Editing a minibinder against oxidoreductase TM_0325

The target was oxidoreductase TM_0325, from Pterygota.

Target sequence: MNFTGKVVLITGASSGIGAATAIKFAKLGALLSLTGRKAENLKKVADECKKVSGNEHFTVVGSLEVEEDTKRILKATIDKYSKLDVLVNNAGIVELGSIEATSLEQYDRVFGVNVRAVYHLTMLATPYLVKSKGNIVNVSSVNGLRSFAGLLAYNMSKSAVDQFTRCVALELAPNRCVLTASILE

Starting binder: MSLEEEYRAAMEELVEALEEDDDDDDDRIDALIDAAIRLIALSQENDNGMLIISISEDGMEAYARN

Modelled complex:
């Protein structure tokens, strides 16, 4: 497999699945735009990506809770590389909450990052991805976290991203081949 | 050999690998990411348009142009 010259934007890239995904693409020759909230952690991931690829990789520190940061992240990626071939929507947050112990502030925080930011970034990225015949990977689970009681807003947001993915696929890949691999226990 | 058949073969290999290593969630998610990257590479090699992928704790779904 060879991704030489392909531009990959990864959200939530400073740790966990996002960091591991970054390293995998870097080993295959991809040029990365890595975004996350913690500058030190992003730098560590970018340095590892450089070590395994020999290429410099771009970082953009920002919070997906902030709409202006989402715009800036995409703009900076396009300014750096002039295209986008793969969008990996991996950023997400988990908060404990149940119907008797929740708030609209919690709902807005969880949905803001997990749903609204994914919607917004994908909307902004789509013209570039269509031009490049690129790809979208939506990771709806935060680091593979299984659903259970006490994660109300998170569980809702995961379902919203899954449905969003299906709707985008109907528009951009209309004659789909649906393939499923289960990790259910 | 159609692109759909190649995607199905790749997914069948993933299903077998996940069944063998079902106790480690990090290994499963890592395998799902590897499968997603493999499907993206196949789509690019065949100039088959956009590939849209969902990854969750329940597994992976991939949507490709025919």
């Amino acid at each position: 497999m060879n991704f030489t010259g392909k531009v990959v934007l990864i959200t939530g890239a400073s740790s966990g699945i996002g960091a591991a995904t970054a390293i995998k693409f870097a080993k295959l020759g991809a040029l990365l735009s890595l975004t996350g909230r913690k500058a030190e952690n992003l730098k560590k991931v970018a340095d590892e990506c450089k070590k395994v690829s020999g290429n410099e990789h771009f970082t953009v520190v920002g919070s997906l809770e902030v709409e202006e940061d989402t715009k800036r992240i995409l703009k900076a990626t396009i300014d750096k590389y002039s295209k986008l071939d793969v969008l990996v929507n991996n950023a997400g947050i988990v908060e404990l909450g149940s119907i008797e112990a929740t708030s609209l502030e919690q709902y807005d925080r969880v949905f803001g990052v997990n749903v609204r930011a994914v919607y917004h970034l994908t909307m902004l990225a789509t013209p570039y991805l269509v031009k490049s015949k690129g790809n979208i990977v939506n990771v709806s689970s935060v680091n593979g976290l299984r659903s259970f009681a006490g994660l109300l807003a998170y569980n809702m947001s995961k379902s919203a991203v899954d449905q969003f993915t299906r709707c985008v696929a109907l528009e951009l890949a209309p004659n789909r081949c649906v393939l499923t691999a289960s990790i259910l226990e | 050999m159609s692109l759909e058949e190649e995607y199905r073969a790749a997914m069948e290999e993933l299903v077998e690998a996940l069944e063998e290593d079902d106790d480690d969630d990090d290994d499963r998610i890592d395998a799902l990411i590897d499968a997603a990257i493999r499907l993206i590479a196949l789509s690019q090699e065949n100039d088959n348009g956009m590939l849209i992928i969902s990854i969750s704790e329940d597994g992976m779904e991939a949507y490709a142009r025919n």

All the structures and binding outcomes here were computed, not measured.

The first mutant combined I40V and I53Y. In the binder's second helix, Ile40 had rested on target Phe3, Val86 and Asn135, while Ile53, in its first strand, touched target Val137 and made backbone hydrogen bonds to Ile136 and Asn138. The predicted outcome was a large loss of affinity. No reliable bound structure emerged. Tyrosine may have crowded the paired strands, or valine left a gap.

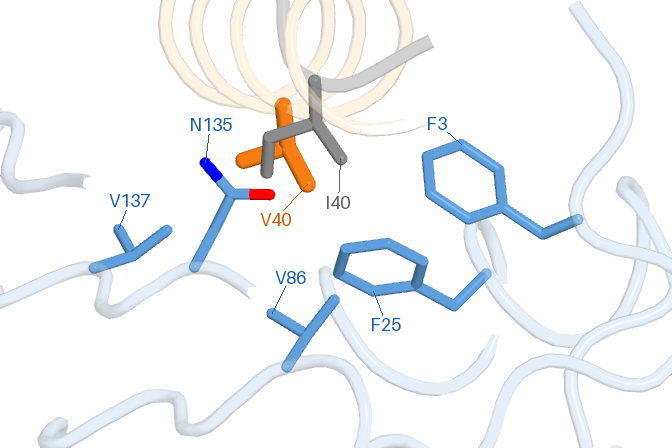
I40V beside target Phe3, Val86 and Asn135, with the old side chain gray, the new one orange and target residues blue. The close-ups each come from a single predicted structure, whose polar contacts are dashed; the text counts only contacts that most of the models share.

Next came D22N with D34Y. Binder Asp22, in a loop, had no lasting target contact, while Asp34, in the second helix, formed a salt bridge with target Lys24. The computed verdict was a loss. Asn22 also stayed clear, and Tyr34 leaned on target Met1. Losing the charge pair was the likeliest cause, though neither edit was tried alone.

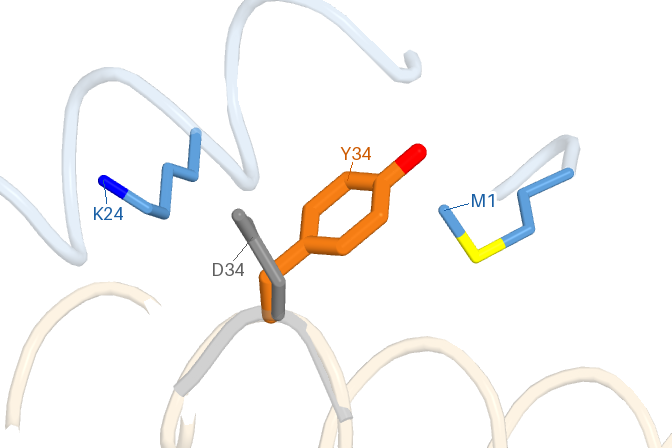
D34Y with target Met1 and Lys24.

A62Q changed the binder's second strand, where Ala62 made a backbone hydrogen bond to target Leu179. Against the incumbent, still the starting design, it lost heavily on predicted affinity. The model could not place it with confidence. Glutamine could make the same backbone bond, so its longer, polar side chain probably fitted poorly.

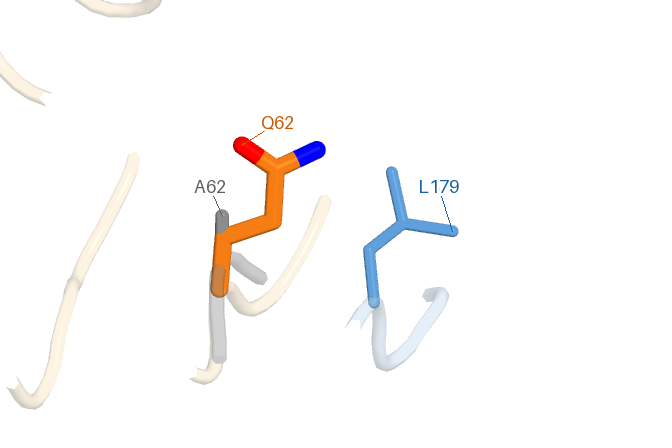
A62Q with target Leu179.

M50F was paired with E61G. The binder's loop residue Met50 had nestled against target Leu129, Val130, Lys133, Gly134 and Leu172, and its second-strand Glu61 formed a salt bridge with target Arg166. With both edits, the binder was expected to bind far worse. There was no trustworthy complex to inspect. A rigid ring might not fit where flexible methionine did, and glycine might loosen the strand.

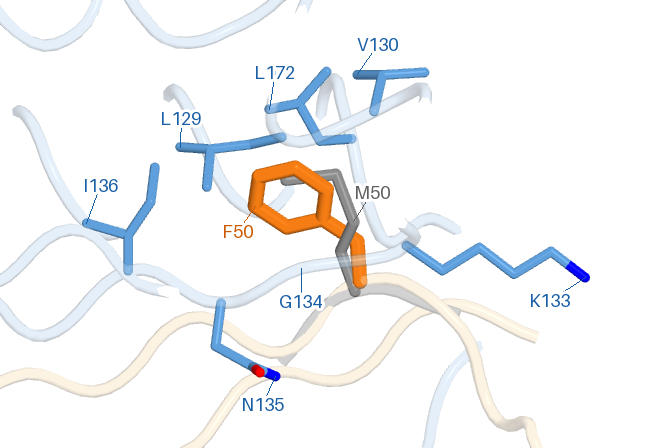
M50F with target Leu129, Val130, Lys133, Gly134 and Leu172.

Q44F replaced a glutamine in the binder's second helix that only grazed target Phe3, Lys6 and Asn135. Per the model, binding moved upward, and this mutant became the incumbent. Phe44 lay against target Phe3, Lys6, Asp85 and Val86, and binder Ala62 gained packing on target Leu179. The ring probably covered a partly greasy patch that glutamine had left underused.

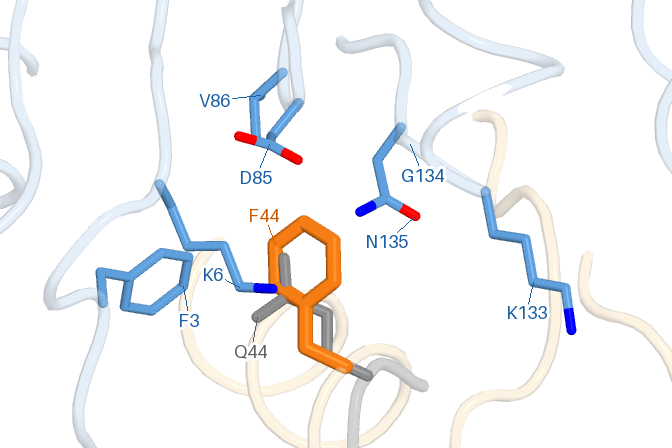
Q44F with target Phe3, Lys6, Asp85 and Val86.

I33M and I53V came together. In the binder, second-helix Ile33 had touched target Ile17, Thr21 and Lys24, and Ile53 lay on target Val137. The prediction was essentially no change in affinity, so neither was kept. Met33 traded Ile17 for Val137 on the target, and Val53 preserved the backbone bonds and packing of its predecessor. Both sites seemed to accept a similar hydrophobic residue.

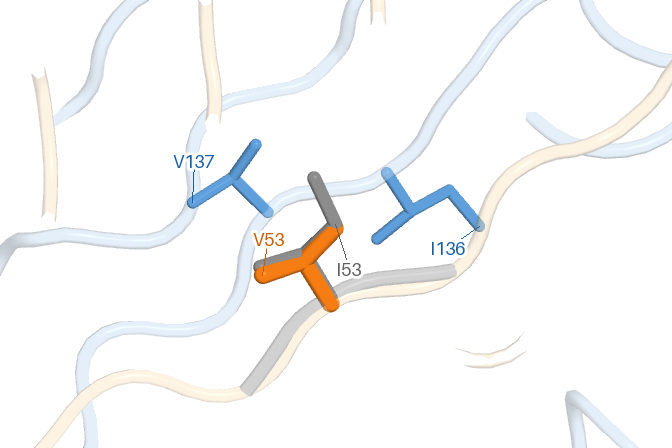
I53V with target Ile136 and Val137.

E57T shortened the binder's loop residue Glu57, which had hydrogen-bonded to target Ser141, formed a salt bridge with Lys158 and touched Gly144, Leu145 and Arg146. The modelled verdict was neutral, and the incumbent stayed. Thr57 retained only the Gly144 contact, while binder Arg28 gained a salt bridge to target Glu185. Either that compensated, or the glutamate's contacts were worth less than they looked.

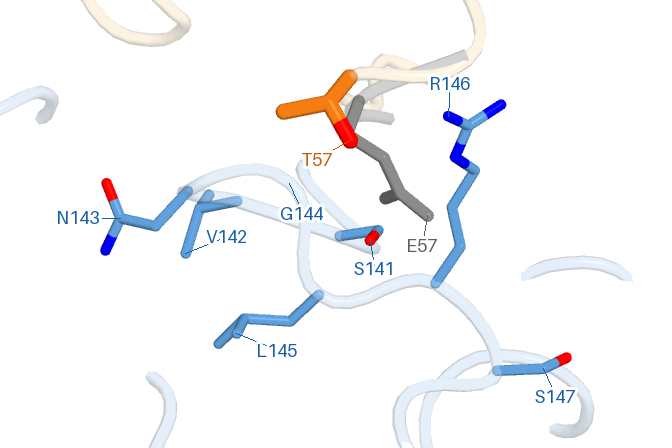
E57T with the target stretch from Ser141 to Ser147.

V15E and I29F edited both binder helices. Val15, in the first, had touched target Ala181, and Ile29, in the second, touched target Ile17 and Gly144. Against the incumbent, this mutant won on predicted affinity, and both edits were carried forward. Glu15 still touched Ala181 and Phe29 still touched Ile17, while binder Ser56 and Glu57 gained contacts with target Ser141 and Val142, respectively. The larger ring may have reseated that loop, but the credit could not be divided.

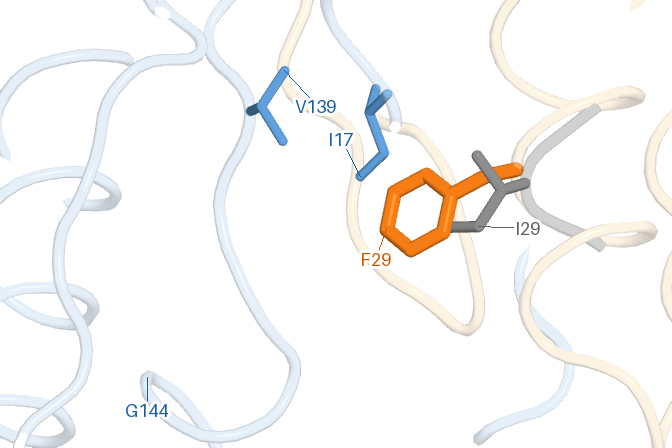
I29F with target Ile17, Val139 and Gly144.

I33Q was combined with D47Q. Binder Ile33 had sat on target Ile17, Thr21 and Lys24, and the binder's loop residue Asp47 formed a salt bridge with target Lys133. With these edits, the modelled binder plausibly bound worse. Gln33 hydrogen-bonded to target Thr21 and the Ile17 backbone, while Gln47 only brushed Lys133, and the new contacts at binder Ser56 and Glu57 vanished. The added hydrogen bonds apparently did not repay the loss of hydrophobic packing, the charge pair, or both.

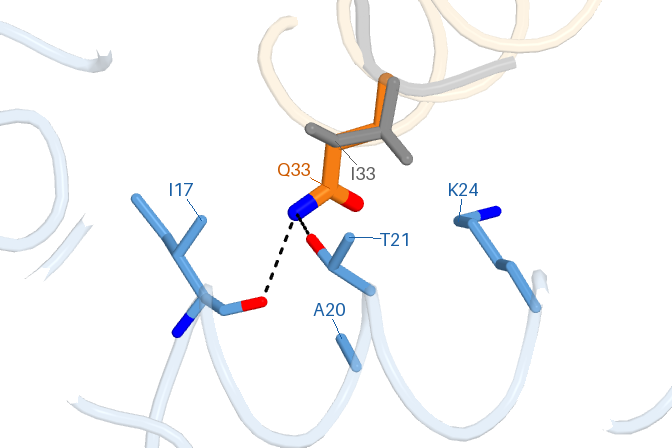
I33Q with target Ile17, Ala20, Thr21 and Lys24.

E4L and S54N replaced two binder residues that were only loosely engaged in the incumbent: first-helix Glu4 near target Cys177, and first-strand Ser54 near target Asn138, Ser140, Asp162 and Thr165. Computed binding rose, making this the new incumbent. Leu4 settled on Cys177, and Asn54 hydrogen-bonded to Asp162 and packed against it and Thr165. Leucine suits a nonpolar cysteine and asparagine reaches farther than serine, so either could have helped.

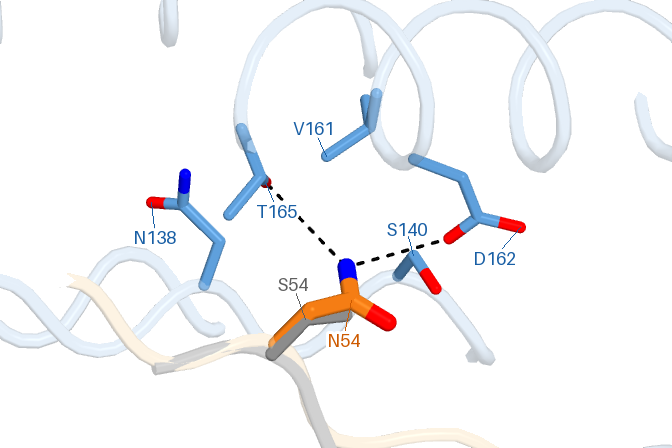
S54N with target Asn138, Ser140, Asp162 and Thr165.

I52L changed the binder's first strand, where Ile52 touched target Ile136, Val168, Ala169 and Leu172. No real change in affinity was predicted, and the edit was dropped. Leu52 kept all but Leu172, while binder Tyr63 gained contacts with target Thr165 and Arg166. This hydrophobic patch seemed to accept either isomer.

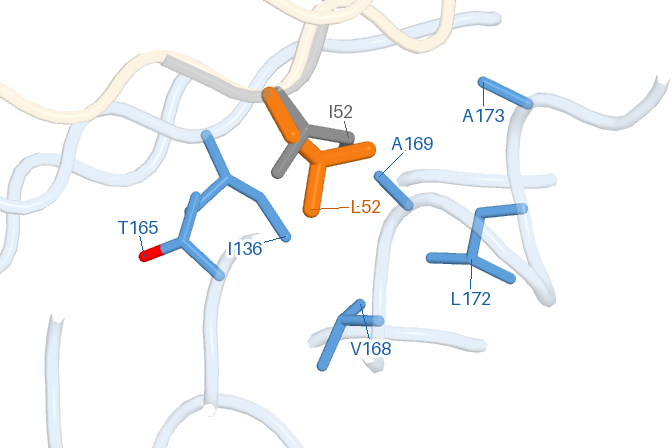
I52L with target Ile136, Val168, Ala169, Leu172 and Ala173.

I52L then returned with G49E. Binder Ile52 had the same hydrophobic partners, and Gly49, in the preceding loop, skimmed target Lys133, Gly134 and Asn135. The model's verdict was a loss. Leu52 again gave up Leu172, and Glu49 made no salt bridge. Binder Met50 lost its backbone bond to target Gly134, and binder Asp47 its packing on Lys133. Since I52L alone was neutral, G49E was the likely cause, perhaps because the loop needed glycine's backbone freedom.

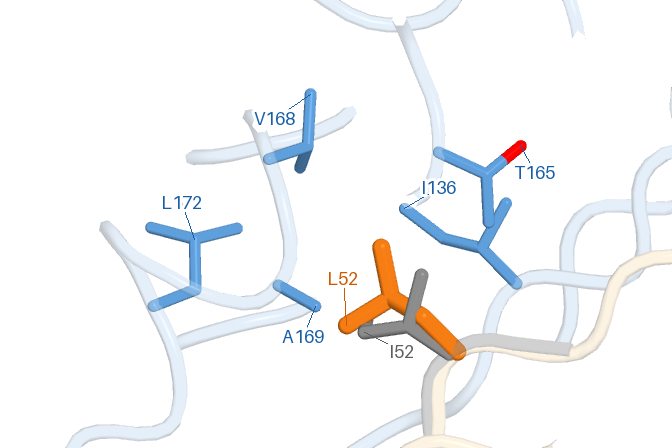
I52L with target Ile136, Thr165, Val168, Ala169 and Leu172.

I33M reappeared with E61T. Binder Ile33 had touched target Ile17, Thr21 and Lys24, while binder Glu61 paired with target Arg166 and touched Thr180. This mutant roughly tied the incumbent on predicted affinity and was set aside. Met33 lay on target Thr21 and Val137, and Thr61 lost the salt bridge. That bridge therefore looked dispensable, making it an unlikely sole cause of the drop with M50F and E61G.

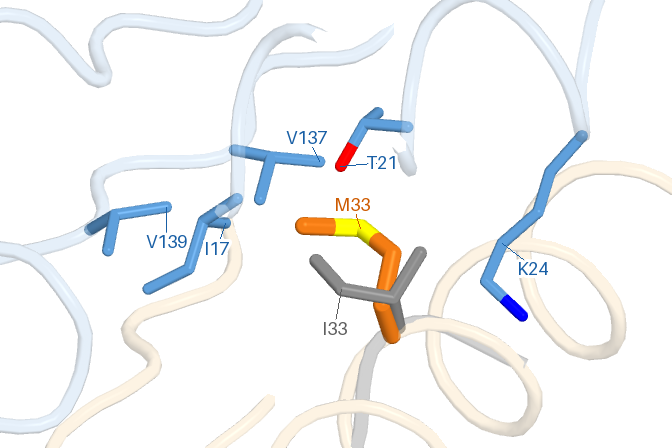
I33M with target Ile17, Thr21, Lys24, Val137 and Val139.

D25L altered the binder's second helix, where Asp25 made only glancing contact with target Gly144 and Arg146. The binder was expected to bind about as well as before, so the incumbent stood. Leu25 rested on Gly144, but a glycine probably offered it little surface to bury.

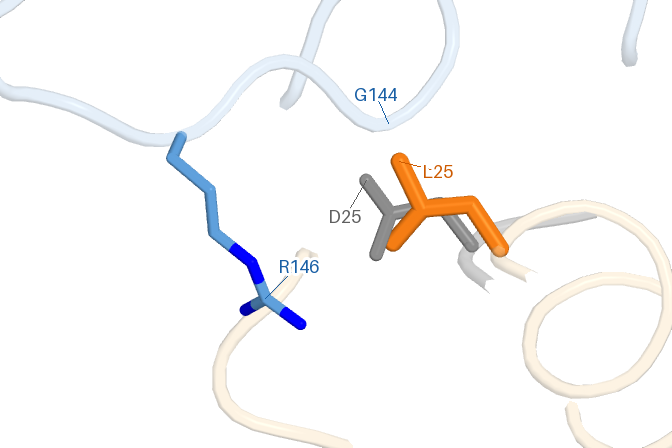
D25L with target Gly144 and Arg146.

D25L was also tried with I53V, replacing the loosely engaged binder Asp25 and the binder isoleucine lying on target Val137. Per the model, binding moved neither up nor down, and neither edit was kept. Leu25 hardly reached the target this time, while Val53 again held the strand contacts, presumably because valine shares isoleucine's branched, strand-friendly shape.

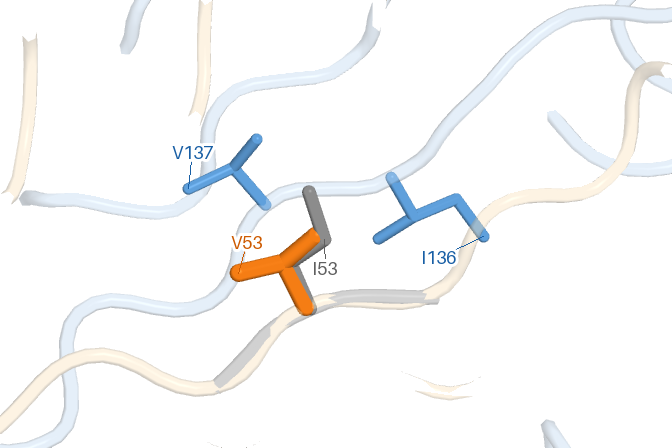
I53V with target Ile136 and Val137.

E15S and A62G trimmed two binder side chains. Glu15 had touched target Ala181, and Ala62 both touched target Leu179 and bonded to its backbone. Predicted affinity was about unchanged, and the incumbent remained. Ser15 made only faint contact, and Gly62 kept the backbone bond, while binder Leu18 and Leu39 gained packing on target Ala181 and Leu179, respectively. Those neighbors may have compensated. Set beside A62Q, this suggested that position 62 tolerated shrinking better than growing.

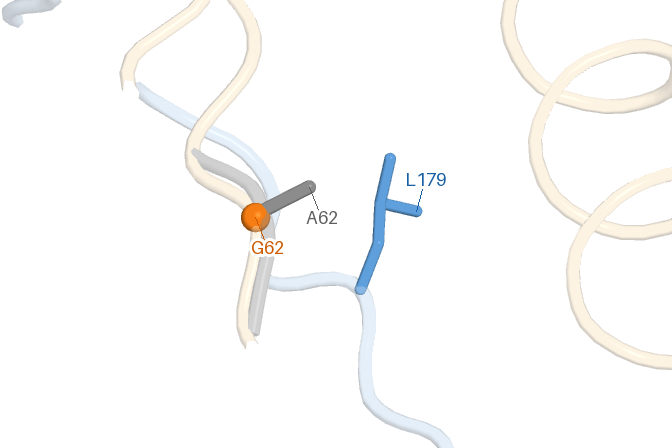
A62G with target Leu179.

The best design overall carried E4L, V15E, I29F, Q44F and S54N. It had a confidently modelled interface and was predicted to bind far better than the start.

Final binder: MSLLEEYRAAMEELEEALEEDDDDDDDRFDALIDAAIRLIALSFENDNGMLIINISEDGMEAYARN

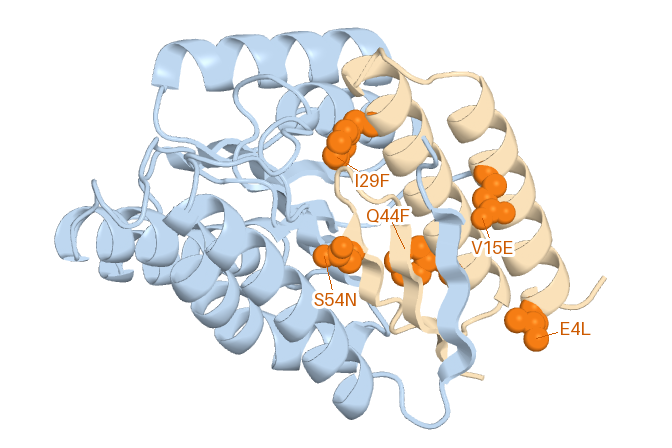
The whole final complex, with the target pale blue, the binder pale orange and the side chains that differ from the start as orange spheres.

The predictions favored a binder whose two strands paired with the target backbone, at Ile136 to Ser140 and at Asn175 to Ala181. Along those strands, they favored aliphatic residues at binder positions 52 and 53, a very small residue at 62, and asparagine at 54 facing target Asp162. On the helices, the clearest single gain was a phenylalanine at 44, over target Phe3 and Val86. Binder Leu4 on target Cys177 and binder Phe29 on target Ile17 also belonged to winning mutants, but like Asn54 and Glu15, each arrived with a partner edit.

The predictions also favored keeping binder position 33 hydrophobic, retaining Ile40, Gly49 and Met50, and leaving binder Asp34 and Asp47 opposite target Lys24 and Lys133, although that evidence came from double mutants. Binder positions 15, 25, 57 and 61 were more forgiving. The changes to avoid were glutamine at 62 and, less certainly, aromatic rings at 50 or 53, glycine at 61 and glutamate at 49.